# Substitutions in a minibinder against MoaE

A histidine sits midway along the strand that runs through this site on molybdenum cofactor biosynthesis protein MoaE, from a Candidatus Bathyarchaeota archaeon. The binder has 74 residues. All structures and binding outcomes here are computed from modelled interfaces, not measured.

Target sequence: MGLPYLLEILKRNADFRKAGAVATFTGVVRGFTSEGKTVTKLEYQVYEEKALQSLEKIRADLLAMPGIVEVMIHHLIGSFSAGEEVVYVIVAGRSRADVFPVLERAIERLKLETPIWKKEYTIDDSYWVGERMRQTVER

Starting binder: MKLFETKEEFIEYLKKLDEVLDEKKANVFIGVLPGGFFIFYNKESKEANAKVSKSSSEEDKKLILEVLEEYKKQ

Modelled complex:
Amino acid sequence: MGLPYLLEILKRNADFRKAGAVATFTGVVRGFTSEGKTVTKLEYQVYEEKALQSLEKIRADLLAMPGIVEVMIHHLIGSFSAGEEVVYVIVAGRSRADVFPVLERAIERLKLETPIWKKEYTIDDSYWVGERMRQTVER
Amino acid sequence: MKLFETKEEFIEYLKKLDEVLDEKKANVFIGVLPGGFFIFYNKESKEANAKVSKSSSEEDKKLILEVLEEYKKQ
């Protein structure tokens, strides 16, 4: 199951007839940090109840924006290697002018408002993304 | 406005979700699907929590709960 299947689900929705554009974001585990270190693993964690509440609020707000037909979010939780696809965000709407800004906002809000955290492992250390704390990882 | 036309379509979705979780060695999925269907699924416990928007019918809510219970027994 990947993006093509999620788009198939979207197209079955009766409201899709109102759409003239679909914009998608695929989150992929990066192979290297901005400092050039090799990424060996990415671990996601989630606080279920609050994450569901956040997704509900995010979708409701974005659907109220002009020309938006539907918002889909698909996020895997666990441990992943570089190159793996782990999150999809999909926005369907009337036109590209409507969907692109909303896709960017959806991704920003997902990152900032949803209690989904990622811990990045390199060959030398590990850390929660967005925190300055580092942990030494045994090889 | 229905996300899935039949119970079988929803079961097929859950089977595909299990396949991707197995393939990626992931334990949990969280997401939102068309029509405001919000799902949190833990493959290890086989526990699922689902929410639908307030605009969703009681028939849809009942179908979702029924399918999740049936699927959990597999």

The binder's first strand pairs with the target strand around that histidine, H74. Its first helix lies against target M1, Y5 and I9, and its second strand faces the target helix bearing L52 and R59. Every substitution is in the binder, and each mutant is compared with the parent, the best design so far.

## K16→E/F29→I/F40→L/E58→D

Should this set go into affinity maturation?

Result: It is optional; predicted binding seems unaffected, and the parent stays. On the first strand, I29 keeps target H74 and adds L76. Helix residue 16 loses target M1, second-strand residue 40 loses target V46 and L52, and residue 58 stays off the interface. Gains and losses may cancel.

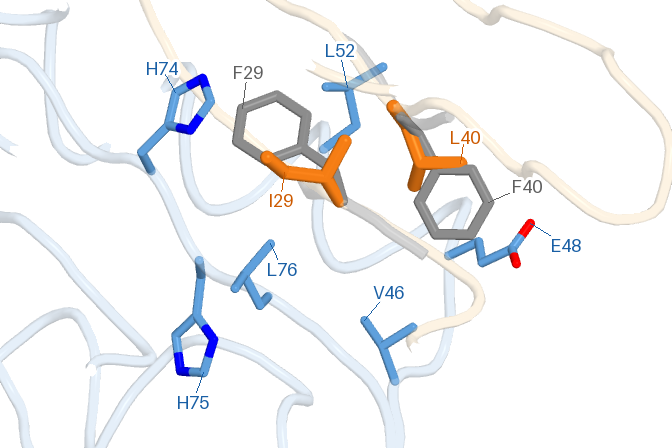
F29→I/F40→L near target V46, L52, H74 and L76, with old side chains gray, new ones orange and target residues blue. The close-ups each come from a single predicted structure, whose polar contacts are dashed; the description keeps to bonds found in a majority of the models.

## G31→M/F38→L/N49→R

Is this mutant bad news for binding?

Result: Yes, predicted binding falls, and the mutant cannot be placed reliably. In the parent, G31 grazes target L55 and I73, F38 lies against target L55, E56 and R59, and N49 hydrogen-bonds to target E48. Any of these strand substitutions could be responsible.

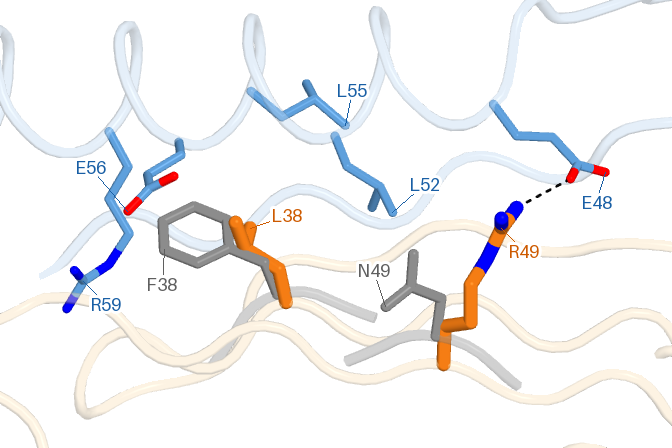
F38→L/N49→R with target E48, L55, E56 and R59.

## A26→R

If the parent acquires A26→R, which way does predicted binding move?

Result: Downward, most likely, with no dependable model of the complex. The parent's small loop alanine rests against target F80, a spot that may not suit a long, charged arginine.

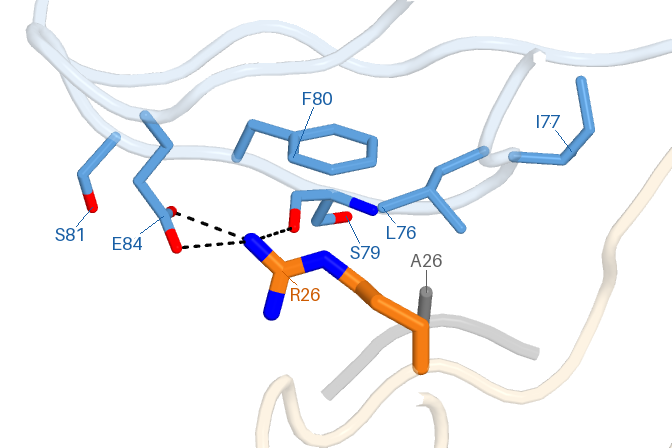
A26→R with target L76, F80 and E84.

## F40→L

Does F40→L belong in the maturation round?

Result: Yes; it seems to boost predicted binding, and the mutant becomes the parent. Leucine keeps the phenylalanine's contacts with target E48 and L52 but gives up V46. A smaller side chain may fit more comfortably against this helix, although the same substitution brought no net gain in the first mutant.

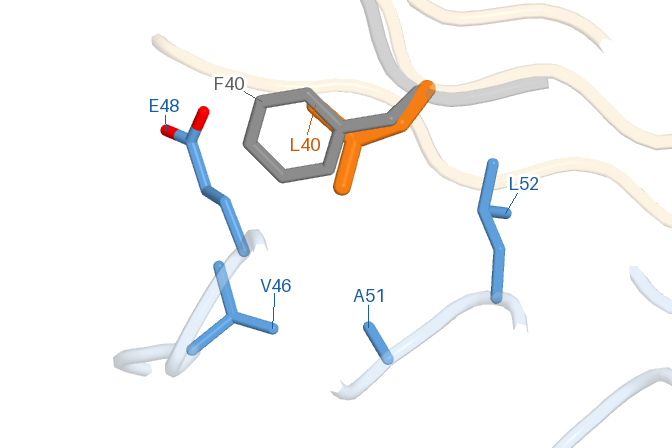
F40→L with target V46, E48 and L52.

## K16→E/F29→I/L33→H/K51→N

Does this combination spell trouble for binding?

Result: Yes, binding is predicted to weaken. On the third strand, N51 gives up the lysine's salt bridge to target E56 and only brushes target L52, a plausible cost that is not tested alone. I29 again adds target L76, E16 retains target Y5, and residue 33 makes only glancing contacts before and after.

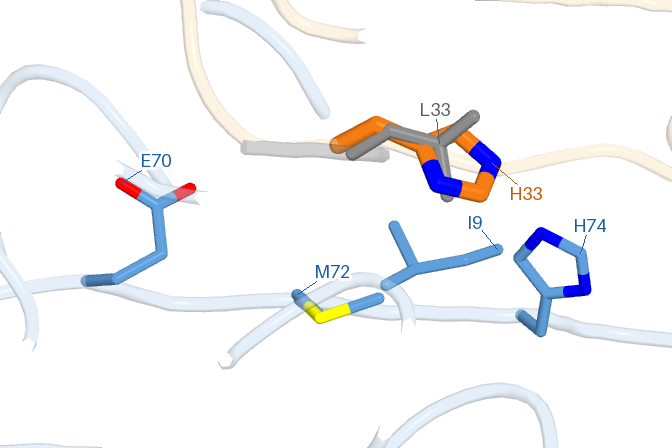
L33→H with target I9, E70, M72 and H74.

## E5→K/N27→D/F29→E/F37→L

Suppose the parent takes these substitutions: where does binding go?

Result: Sharply upward in the prediction, making this the new parent. Where F29 simply lay against target H74, E29 hydrogen-bonds to it and also touches target L76. D27 keeps its backbone bond to target I77 and adds G78, while residues 5 and 37 have no lasting target contact. A carboxylate is a natural partner for histidine, but no mutant isolates its share.

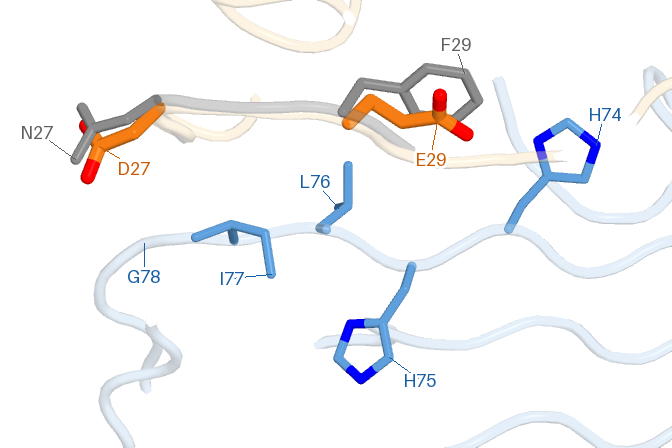
F29→E/N27→D with target H74, L76, I77 and G78.

## I30→L

Should I30→L be taken forward?

Result: No; it seems to undermine predicted binding severely. This first-strand residue keeps its backbone bond to target H75, but its side chain trades target L52 and H75 for I116. Moving the branch point may spoil the fit in these particular surroundings.

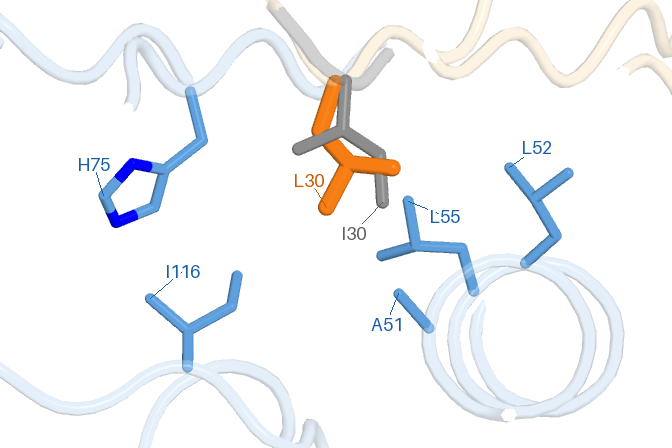
I30→L with target A51, L52, L55, H75 and I116.

## F38→W

Is tryptophan here bad news for the binder?

Result: Yes, predicted binding drops steeply, and no trustworthy placement emerges. F38 covers target L55, E56 and R59, and the larger indole may not fit that space.

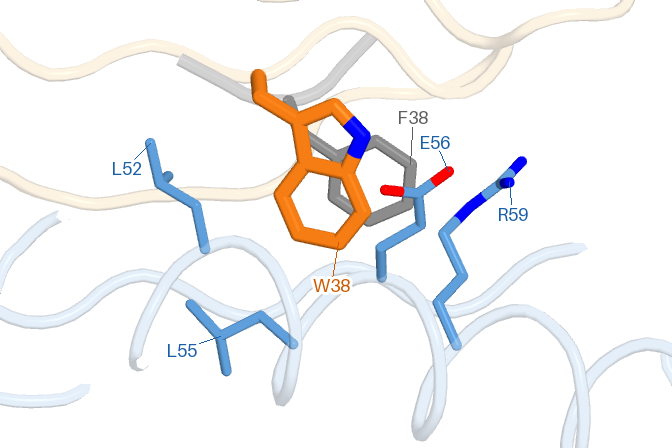
F38→W with target L55, E56 and R59.

## I30→L/L40→A/S53→D

With this set added, which way would binding move?

Result: Upward, the prediction suggests, and the mutant becomes the parent. L30 shifts from the isoleucine's target partners A51, L52 and L55 to V46, I77 and I116. A40 still touches target E48 and L52, and loop residue 53, previously free, forms a salt bridge with target R59. Since I30→L alone fares badly, context matters: alanine may make room for the leucine, or the salt bridge may outweigh its cost.

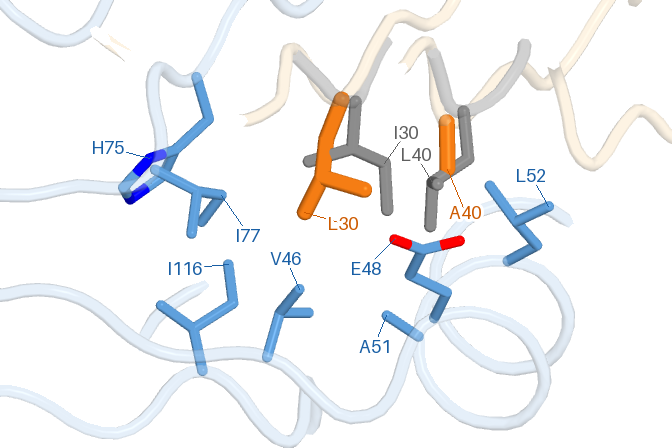
I30→L/L40→A with target V46, E48, L52, I77 and I116.

## V20→K/D27→L/F38→N

Are these substitutions worth keeping?

Result: No; predicted binding is far weaker, and the binding mode is uncertain. Polar side chains replace V20, on target M1, and F38, on target L55, so lost hydrophobic contact is a reasonable suspect. D27 pairs with target I77 through its backbone, and leucine's effect there is unclear.

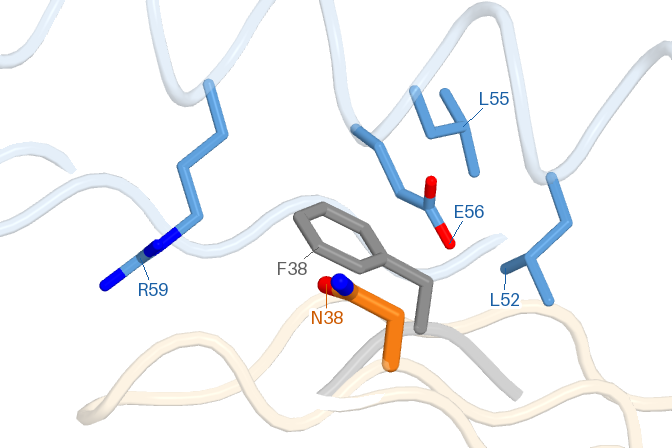
F38→N with target L52, L55, E56 and R59.

## Y13→I/I39→V/D53→A

Does this mutant hurt binding?

Result: Yes, heavily, according to the prediction. Helix residue 13 loses target M1 and I9 and only skims Y5, while A53 cannot form the salt bridge to target R59. Either loss could matter. Residue 39 remains marginal beside target L52.

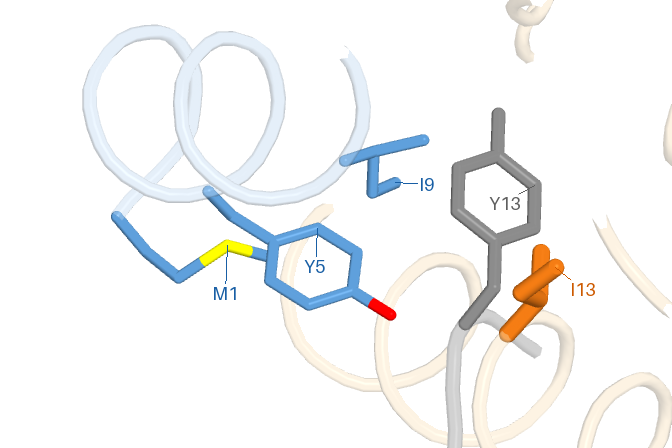
Y13→I with target M1, Y5 and I9.

## A26→I/L30→M/P34→L

If the parent gains this set, where does predicted binding head?

Result: Far downward, with no convincing complex. In the parent, A26 touches target L76 and F80, and loop residue P34 nestles among target I9, L10, N13, E70 and M72. Larger residues there, or methionine in place of L30, may disturb a close fit.

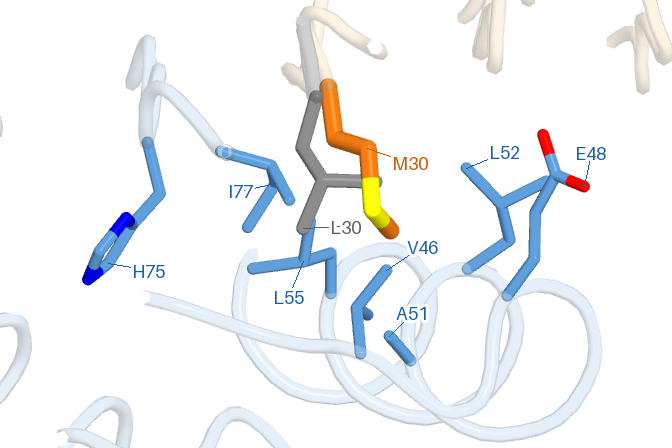
L30→M with target V46, H75 and I77.

## E12→Y/V20→G/F38→P

Should this combination enter affinity maturation?

Result: No; it seems to undermine predicted binding badly, and the binder sits differently. On the helix, Y12 loses the salt bridge to target R12 and G20 loses target M1. P38 touches target L52 instead of L55, E56 and R59. Proline lacks a backbone NH and may also distort the strand.

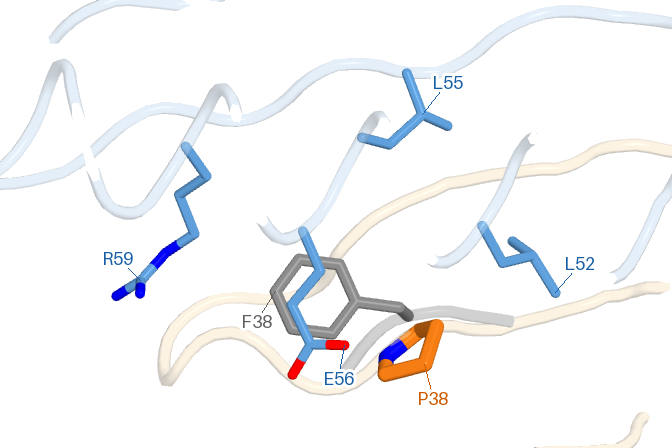
F38→P with target L52, L55, E56 and R59.

## L17→D/K24→Y/K54→V

Is this set bad news for binding?

Result: Yes, predicted binding is much weaker, and the binder's position is unresolved. D17 puts a charge where leucine meets target M1. Y24 replaces a lysine that touches target L76 and hydrogen-bonds to the target E85 backbone. Either could be costly; K54 has no regular target partner.

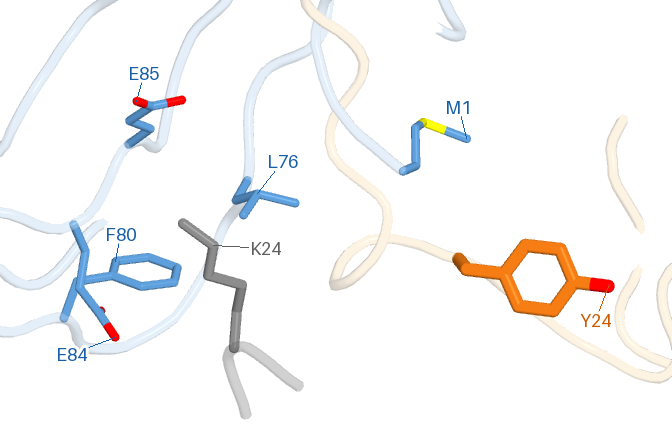
K24→Y, laid onto the parent's pose, with target L76, F80 and E85.

## E12→K/V20→A/D27→T/L30→A

Imagine these in the parent: which way does binding go?

Result: Steeply downward, the models suggest. A30 keeps the backbone bond to target H75 but no longer reaches target V46, I77 or I116, and K12 loses the salt bridge to target R12. A20 and T27 retain their target partners, M1 and I77. Strand pairing alone appears insufficient.

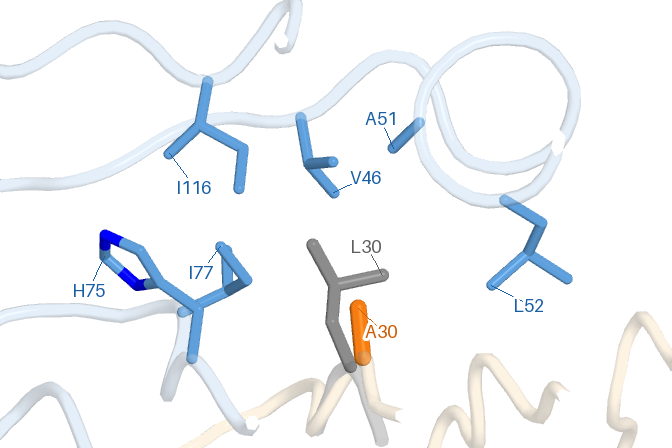
L30→A with target V46, H75, I77 and I116.

## L30→K

Does L30→K merit a place in the design?

Result: No; predicted binding drops sharply, with no reliable bound arrangement. Lysine would bring a charge among target V46, I77 and I116, which probably need a nonpolar partner.

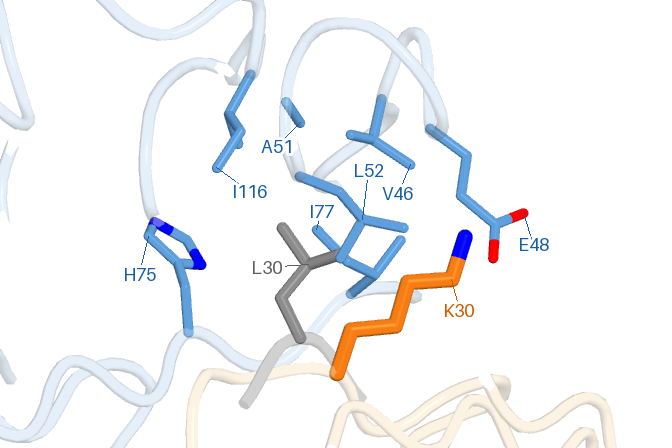
L30→K with target V46, I77 and I116.

## What the target wants

The best design is the parent left by I30→L/L40→A/S53→D. It carries E5→K/N27→D/F29→E/I30→L/F37→L/F40→A/S53→D, has a confidently modelled interface, and is predicted to bind far better than the start.

Final binder: MKLFKTKEEFIEYLKKLDEVLDEKKADVELGVLPGGLFIAYNKESKEANAKVDKSSSEEDKKLILEVLEEYKKQ

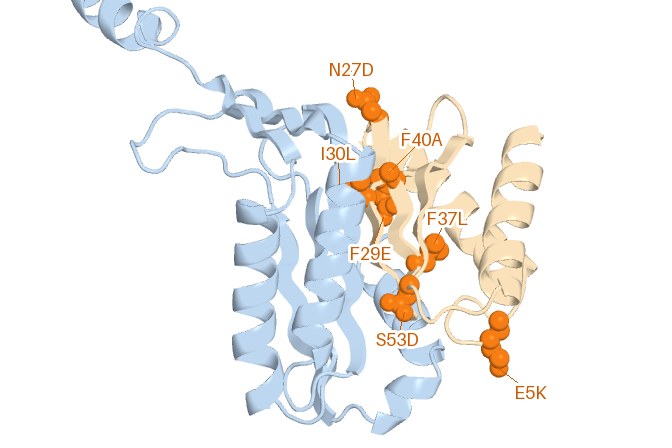
The final complex, with the target pale blue, the binder pale orange and side chains that differ from the start as orange spheres.

The predictions favor a binder strand whose residues 27, 28, 30 and 32 pair with the backbone of target I77, H75 and I73. Binder position 30 suits a branched hydrophobic residue matched to its surroundings: isoleucine alongside L40, or leucine alongside A40 and D53. Phenylalanine is favored at binder position 38, and something smaller than phenylalanine at 40.

The best model also keeps binder Y13, L17 and V20 against target M1, with a compact A26 and P34 flanking the paired strand. Its polar pairs join binder E29 to target H74, binder E12 to target R12, binder K51 to target E56 and binder D53 to target R59. Support for most of these comes only from combined substitutions.

The clearest things to avoid in the binder, on these predictions, are arginine at 26, lysine at 30, tryptophan at 38, and changing position 30 without regard to its neighbors.